# Fitting a helical minibinder to a Persicobacter protein

The target is a Persicobacter protein annotated as a viral A-type inclusion protein, possibly a single domain of it. The binder has 76 residues.

Target: MTRNLSIFTLLLFLFSCNSEEKKQKEELQSIYNEVIDIHDEAMPRMGTIVRYQSEIQKLLKDSTSSEEQHAQFRQVNVALLKSEKAMMEWMHHLNTQYDTLDYQEARQYLLEEKNNISAINKMMAEAQEEAKNIIP

Starting binder: QKRNTKIRFTVFYIFYYYYRGFANLVDFEEFYEEVKNLSEDELIELLEELMEKAEEHDPEFAEFFEELAEELLEEQ

In silico complex, binder last:
Amino acid sequence: MTRNLSIFTLLLFLFSCNSEEKKQKEELQSIYNEVIDIHDEAMPRMGTIVRYQSEIQKLLKDSTSSEEQHAQFRQVNVALLKSEKAMMEWMHHLNTQYDTLDYQEARQYLLEEKNNISAINKMMAEAQEEAKNIIP
Amino acid sequence: QKRNTKIRFTVFYIFYYYYRGFANLVDFEEFYEEVKNLSEDELIELLEELMEKAEEHDPEFAEFFEELAEELLEEQ
């Protein structure tokens, strides 16, 4: 009687553990997909950034612009370069083997990278807008 | 698709380097959309073509990208 109850309790416990592990893996995959979706949304900006850098270099060679305008051109060009470098370095360092980490470590890592790529997307968008506003 | 991510990132890293030199010759947004939808086999083929072109035009740069591609793909 009592041993049979213990066996049922053990089976319920084992079944519950497998279900939780599956849910954890699905959550991690979902967060990872969000991270990649944000990256994919941001990547077209890389082409625009290069084109704006080229236009700003032309503006910096124009002797009719004021020193204040040249300072603004340089500041925007630095912002474009910074955002571009941030994306390239993020792609280089992204750990796609996060599933070899413990669940809590993997979750923390993916949420941190989601925040990082979101900040990069915003940085790129803001640099593009600044460039758009200063290019005639 | 996790297994494609590093290959896709490597392709973009190499292509973006060439794109910087030819910014007005290639519609990057269109190229990115095409690459995003490629299979792993197609991505590997594209990566091999990019590496061949790099070796023809800039052997020192091709060596750098060969090391980078190995790093991006091997650790995964």
């Amino acid at each position: 009687m009592t041993r049979n109850l213990s066996i049922f309790t053990l089976l319920l416990f084992l079944f519950s553990c497998n279900s939780e592990e599956k849910k954890q893996k699905e959550e991690l995959q979902s967060i990872y997909n969000e991270v990649i979706d944000i990256h994919d949304e941001a990547m077209p900006r890389m082409g625009t950034i290069v084109r704006y850098q080229s236009e700003i270099q032309k503006l910096l060679k124009d002797s009719t612009s004021s020193e204040e305008q040249h300072a603004q051109f340089r500041q925007v060009n630095v912002a474009l370069l910074k955002s571009e470098k941030a994306m390239m370095e993020w792609m280089h360092h992204l750990n796609t083997q996060y599933d070899t980490l413990d669940y809590q470590e993997a979750r923390q890592y993916l949420l941190e990278e989601k925040n990082n790529i979101s900040a990069i997307n915003k940085m790129m968008a803001e640099a593009q807008e600044e460039a758009k506003n200063i290019i005639p | 698709q996790k297994r494609n991510t590093k290959i896709r990132f490597t392709v973009f890293y190499i292509f973006y380097y060439y794109y910087r030199g030819f910014a007005n010759l290639v519609d990057f947004e269109e190229f990115y959309e095409e690459v995003k939808n490629l299979s792993e086999d197609e991505l590997i083929e594209l990566l091999e073509e990019l590496m061949e072109k790099a070796e023809e035009h800039d052997p020192e740069f091709a060596e750098f990208f060969e090391e980078l591609a190995e790093e991006l793909l091997e650790e995964q």

The site is mostly helical. On the target, M43, P44, M46, G47, V50, M88, W90, M91 and loop residue L94 offer largely nonpolar surface, alongside H39, H92 and the charged D40, R51, E84 and D99. The binder meets it with helices 1, 2 and 4.

All structures and outcomes here are computed predictions, not laboratory measurements. Each mutant is compared with the baseline, the best design up to that point. Edits always refer to the binder.

## 1. Y32L

The predicted effect of Y32L is positive. In binder helix 2, the tyrosine hydrogen-bonds to target D40 and lies against D40, M43 and P44. Leucine gives up D40 but keeps the methionine and proline, while binder F12 reaches target H39. Nonpolar contact may matter more here than the hydroxyl's bond. This mutant becomes the baseline.

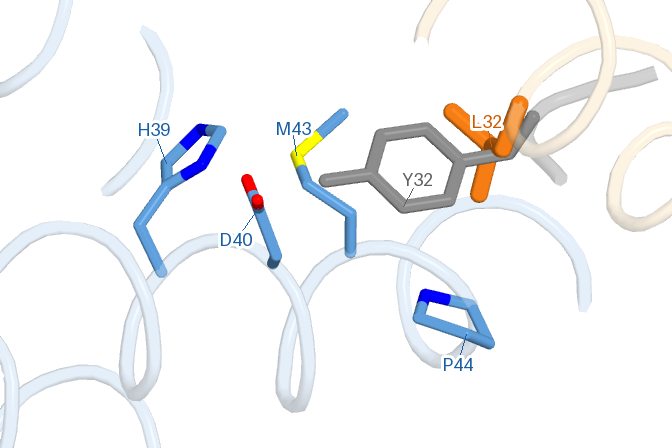
Y32L beside target H39, D40, M43 and P44, with the old side chain gray, the new one orange and target residues blue. These views use one predicted model apiece and draw its polar contacts as dashes; only those that persist from model to model count as bonds in the text.

## 2. F9A

F9A brings a large predicted loss. The phenylalanine, in helix 1, nestles among target H39, W90, M91 and L94. With alanine, the complex can no longer be modelled reliably. A methyl group presumably leaves too much of this hydrophobic cluster uncovered, so F9 stays.

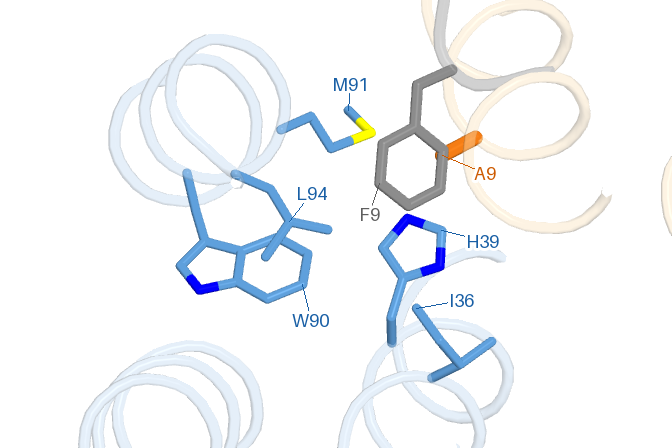
F9A with target I36, H39, W90, M91 and L94.

## 3. V11F, L32F and A69V

Together, V11F, L32F and A69V are favored by the calculation. F32 retains target M43 and P44 and extends to H39 and D40. Elsewhere, binder F9 gains target I36, while binder T5 loses target Y32 and T96.

Positions 11 and 69 have no consistent contact with the target before or after. The broader aromatic face at 32 is thus a plausible explanation, but this mutant cannot separate the edits. All three enter the baseline.

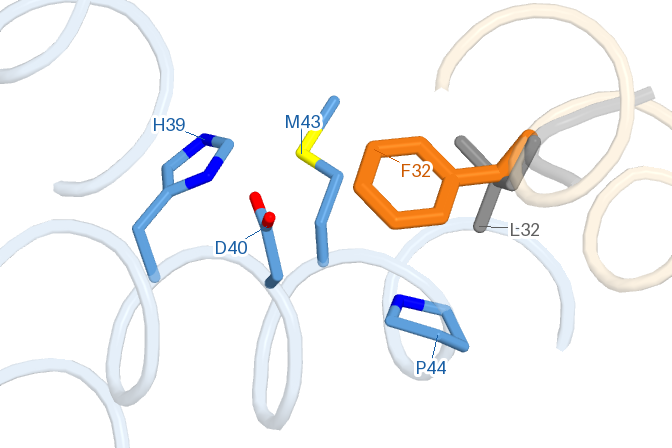
L32F with target H39, D40, M43 and P44.

## 4. K2G, Y13G and E75Q

With K2G, Y13G and E75Q, predicted binding is sharply reduced. Binder K2 lies along target Y32, T96 and Y98 and forms a salt bridge with D99; glycine offers only a backbone hydrogen bond to T96. Binder Y13 covers target M88 and H92, whereas G13 merely grazes M88. Q75 loses a faint contact with target Q97.

Glycine both removes side-chain surface and tends to destabilize helices, so either change in helix 1 could be costly. The edits are discarded.

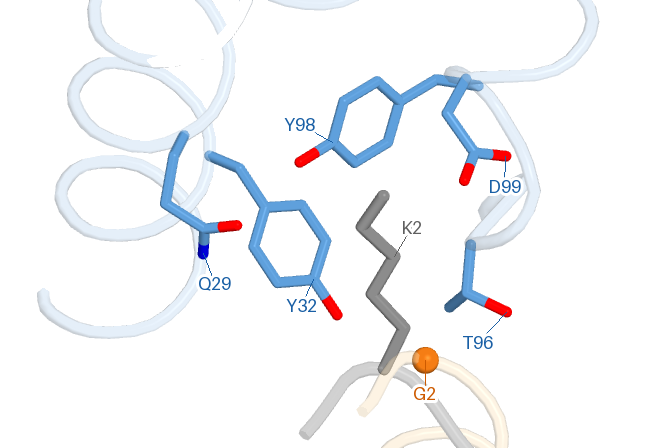
K2G with target Q29, Y32, T96, Y98 and D99.

## 5. Y16K

The Y16K mutant is expected to be a much weaker binder. The helix 1 tyrosine contacts target M46, V50, E84 and M88, hydrogen-bonding to E84 and the M46 backbone. Lysine keeps M88 and forms a salt bridge with E84, but loses M46 and V50. The ion pair apparently cannot compensate for placing a charge in largely nonpolar surroundings. The baseline stands.

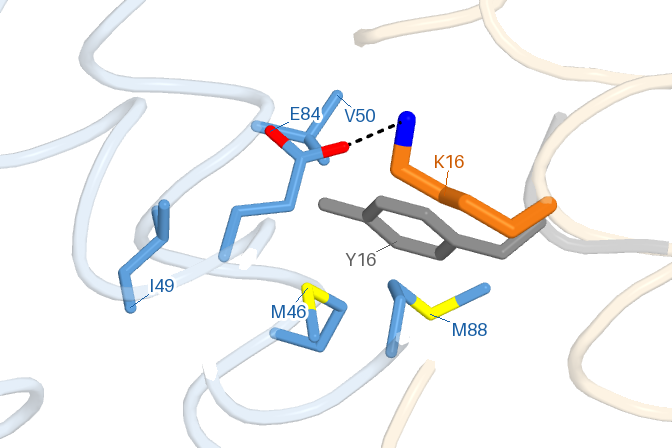
Y16K with target M46, I49, V50, E84 and M88.

## 6. E75R

E75R leaves predicted binding essentially unchanged. Near the end of helix 4, the glutamate only brushes target Q97, and arginine finds no lasting partner. This position seems too peripheral for a charge reversal to matter. The edit is not retained.

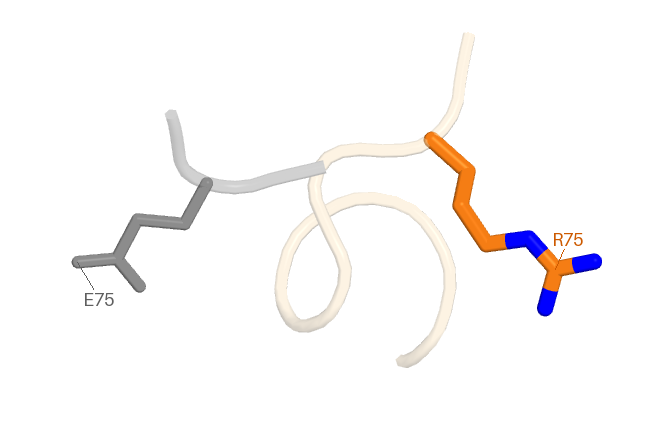
E75R, with the old binder laid onto the new pose and no target residue near enough to draw.

## 7. L68A

L68A gives a predicted loss. The leucine in helix 4 rests against target H92, which alanine does not reach. Binder Y19 also loses target V50, although binder K36 gains a salt bridge with target D40. Covering the histidine appears useful, and leucine may also support the binder's fold. L68 stays.

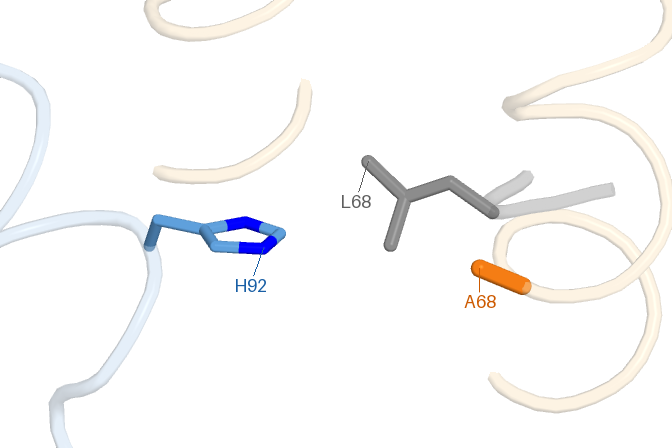
L68A with target H92.

## 8. F32W

The calculation disfavors F32W. Tryptophan keeps the phenylalanine's contacts with target H39, D40, M43 and P44 and adds a hydrogen bond to the D40 backbone. However, binder F12 loses target M91, and binder K36 loses D40. The larger ring may disturb how its neighbors sit. The baseline keeps F32.

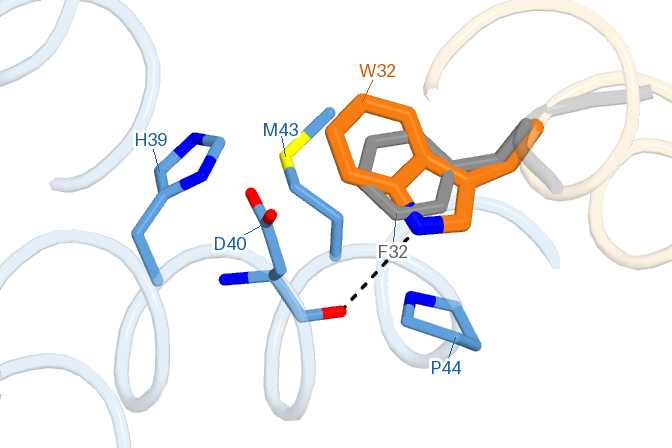
F32W with target H39, D40, M43 and P44.

## 9. F28M

For F28M, the predicted effect is negative. The helix 2 phenylalanine spreads across target M43, P44, M46 and G47, while methionine retains only G47. Binder Y16 and Y19 also lose target V50, though A23 gains it. Because glycine has no side chain, G47 leaves an open patch of helix that a flat ring probably covers better than a flexible chain. The edit is dropped.

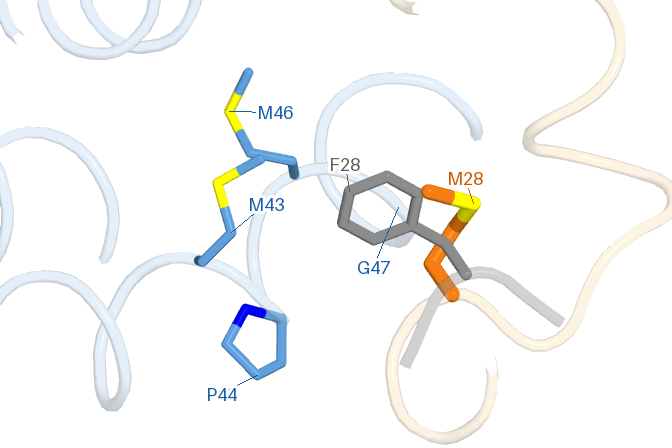
F28M with target M43, P44, M46 and G47.

## 10. R20L, E29R and K36L

The combination of R20L, E29R and K36L is about neutral in the calculation. L20 forfeits a hydrogen bond to target Q53 and a salt bridge to E84. R29 keeps target P44 but loses the bond to T48 and the bridge to R51. L36 has only slight contact with target D40, and binder R8 loses its bridge to that residue.

Meanwhile, binder F22 gains target M46 and M88. The polar links may contribute little, or this new contact may offset their loss. The baseline is kept.

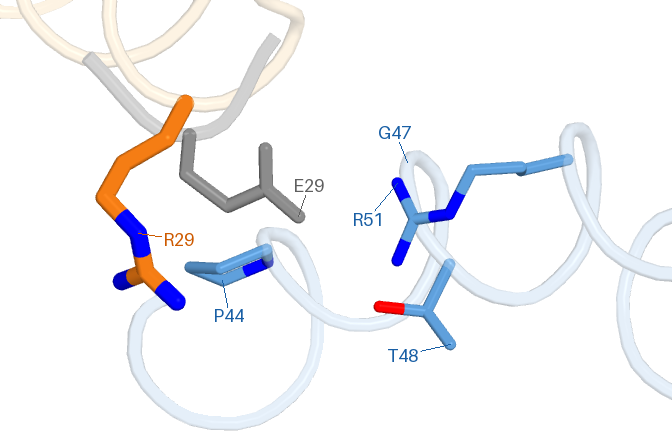
E29R with target P44, G47, T48 and R51.

## 11. F12G

F12G is strongly disfavored by the calculation. The helix 1 phenylalanine spans target M43 and M91, and with glycine no dependable binding geometry emerges. Aromatic rings pair well with methionine's polarizable side chain. Removing this ring probably leaves a central cavity and also loosens the helix. F12 stays.

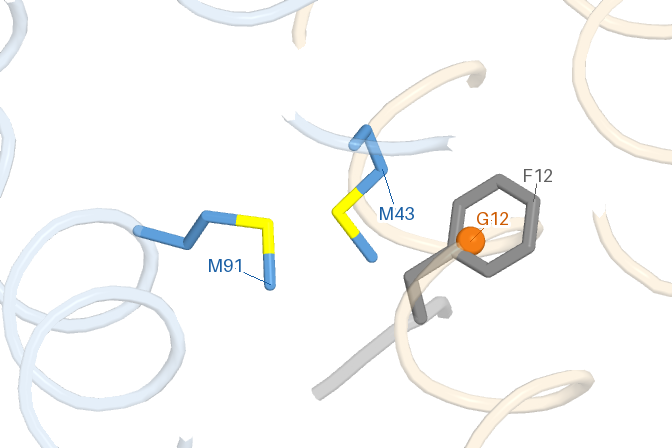
F12G with target M43 and M91.

## 12. F9W, K36R and E75M

F9W, K36R and E75M together produce a large predicted loss. In the baseline, F9 fits among target I36, H39, W90, M91 and L94, K36 meets target D40, and E75 skims target Q97. The mutant's placement is too uncertain to assign new contacts.

Other edits at 36 and 75 appear in neutral mutants, so crowding by W9 is the leading suspect, though unproven. None of the three is adopted.

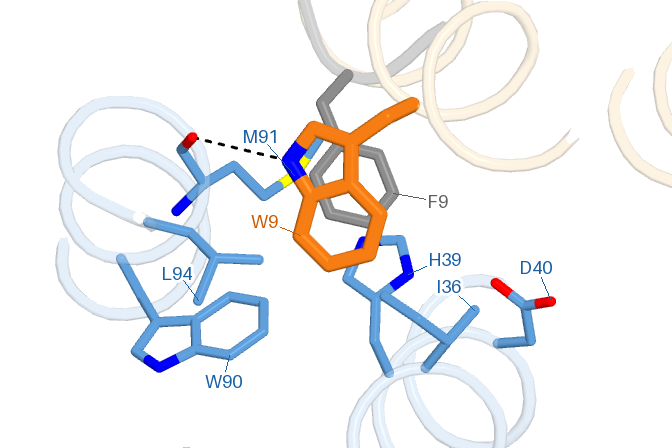
F9W with target I36, H39, D40, W90, M91 and L94.

## 13. F32Y

F32Y is expected to make a weaker binder. The added hydroxyl brings hydrogen bonds to target H39 and D40, but the ring loses P44. Those bonds may not repay the cost of taking the polar groups out of water. As in the first mutant, a purely nonpolar side chain fares better than tyrosine here, and F32 remains.

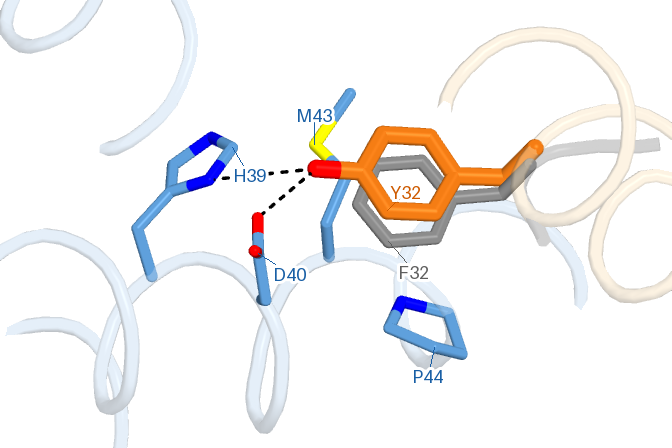
F32Y with target H39, D40, M43 and P44.

## 14. Y13S, Y16I and Y19H

Predicted binding is reduced by Y13S, Y16I and Y19H together. S13 keeps target M88 but loses H92. I16 retains target M46 and M88, without the tyrosine's hydrogen bonds or its contacts with V50 and E84. H19 no longer holds V50. Binder F9 and F12 also lose target I36 and M91, respectively.

Shrinking three side chains along helix 1 probably thins the interface, but no single edit can be blamed. The baseline stands.

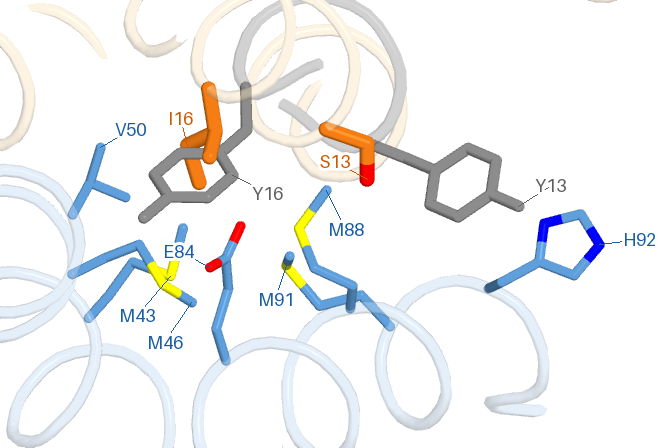
Y16I and Y13S with target M43, M46, V50, E84, M88, M91 and H92.

## 15. K2A, F28W and F32Y

The mutant carrying K2A, F28W and F32Y is disfavored by the calculation. A2 keeps target T96 but loses target Y32, Y98 and the D99 salt bridge. W28 covers target M46 and G47 but leaves M43 and P44. Binder Y32 again gains bonds to target H39 and D40 while losing P44.

F32Y is already unfavorable alone, so the effects of the other edits remain unresolved. All are set aside.

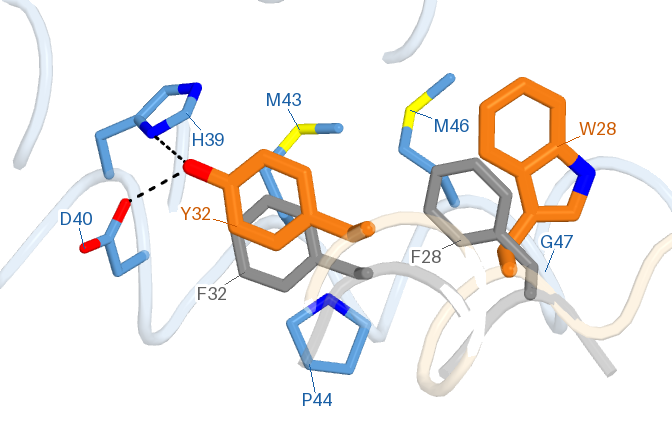
F32Y and F28W with target H39, D40, M43, P44, M46 and G47.

## 16. Y16L

Y16L yields a predicted gain. Leucine keeps target M46 and M88 while giving up V50, E84 and the tyrosine's hydrogen bonds. The neighboring binder residue Y17 now reaches M88 too.

A compact, uncharged side chain seems to suit these methionines, consistent with lysine's poor showing. Isoleucine reaches the same residues in mutant 14, but its branching is less suited to a helix, and the accompanying edits obscure its effect. Y16L joins the baseline.

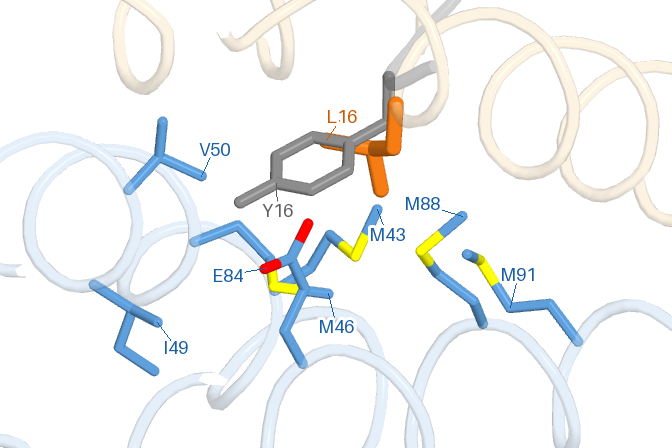
Y16L with target M43, M46, I49, V50, E84, M88 and M91.

## 17. R3K, A23L and L73E

The joint predicted effect of R3K, A23L and L73E is negative. Positions 3 and 73 make no persistent target contact in either form. At 23, alanine just reaches target V50, whereas leucine engages M46, G47 and V50. Yet binder Y19 loses V50, L68 loses target H92, and K2 loses a hydrogen bond to target Y98.

L23 may displace its neighbors, or E73 may unsettle helix 4; the contacts cannot decide. The edits are not kept.

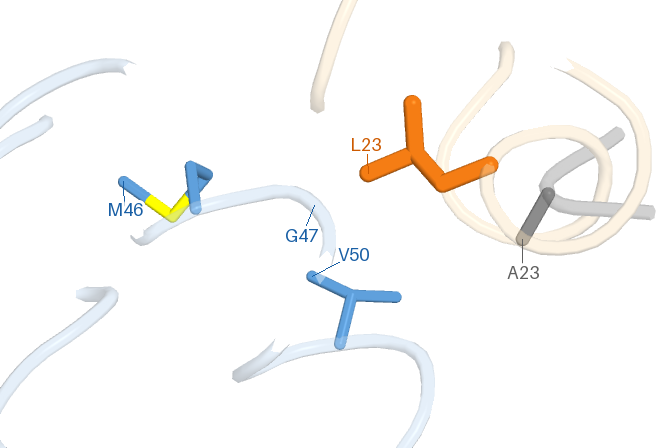
A23L with target M46, G47 and V50.

## 18. R3K

With R3K alone, predicted binding is about the same. The edit conserves charge at a helix 1 position with no stable target contact. Binder K2 again loses its bond to target Y98, apparently at little cost. This points to A23L, L73E or both as the source of the preceding loss. The baseline keeps R3.

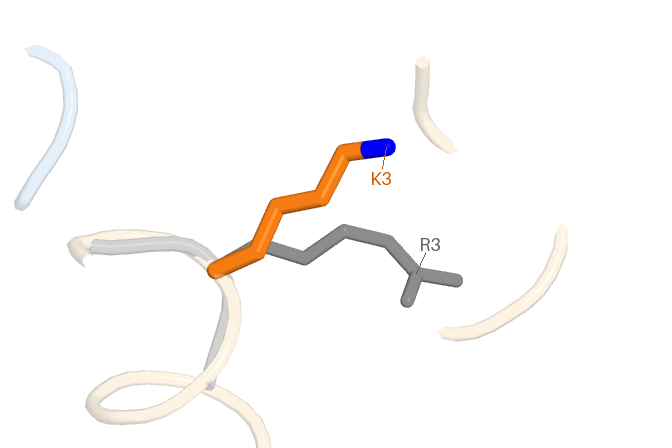
R3K, with no target residue close enough to show.

## What the target wants from a binder

The best design is mutant 16, which differs from the start by V11F, Y16L, Y32F and A69V. It is expected to be a much stronger binder, and its interface is modelled with confidence.

Final binder: QKRNTKIRFTFFYIFLYYYRGFANLVDFEEFFEEVKNLSEDELIELLEELMEKAEEHDPEFAEFFEELVEELLEEQ

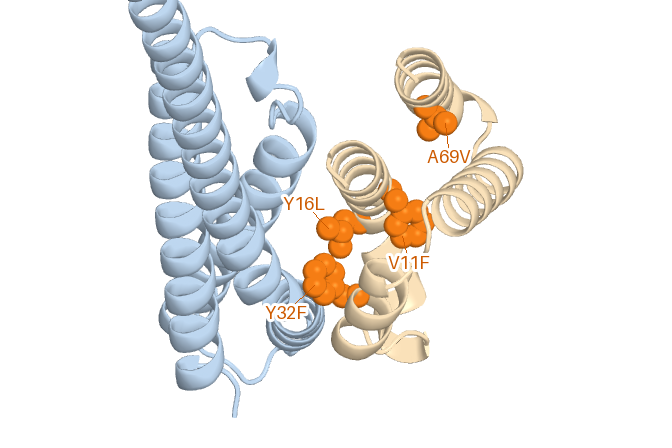
The final complex, with the target pale blue, the binder pale orange and side chains that differ from the start as orange spheres.

The predictions favor a closely fitted nonpolar interface. In binder helix 1, F9 fills the cluster of target I36, H39, W90, M91 and L94, F12 spans M43 and M91, and L16 meets M46 and M88. In helix 2, phenylalanines at 28 and 32 cover the target helix from D40 to G47. Binder L68 shields target H92. Binder K2, beside target D99, and Y13, over target M88 and H92, are prudent to keep, although neither is tested alone. Binder positions 3 and 75 accept the single edits tried.

The calculations argue against tiny side chains at 9, 12 and 68, methionine at 28, lysine at 16, and tyrosine or tryptophan at 32. Tryptophan at 9 or 28 is suspect on less direct evidence. At 16 and 32 especially, they favor a nonpolar side chain of suitable size over one that adds hydrogen bonds or a salt bridge.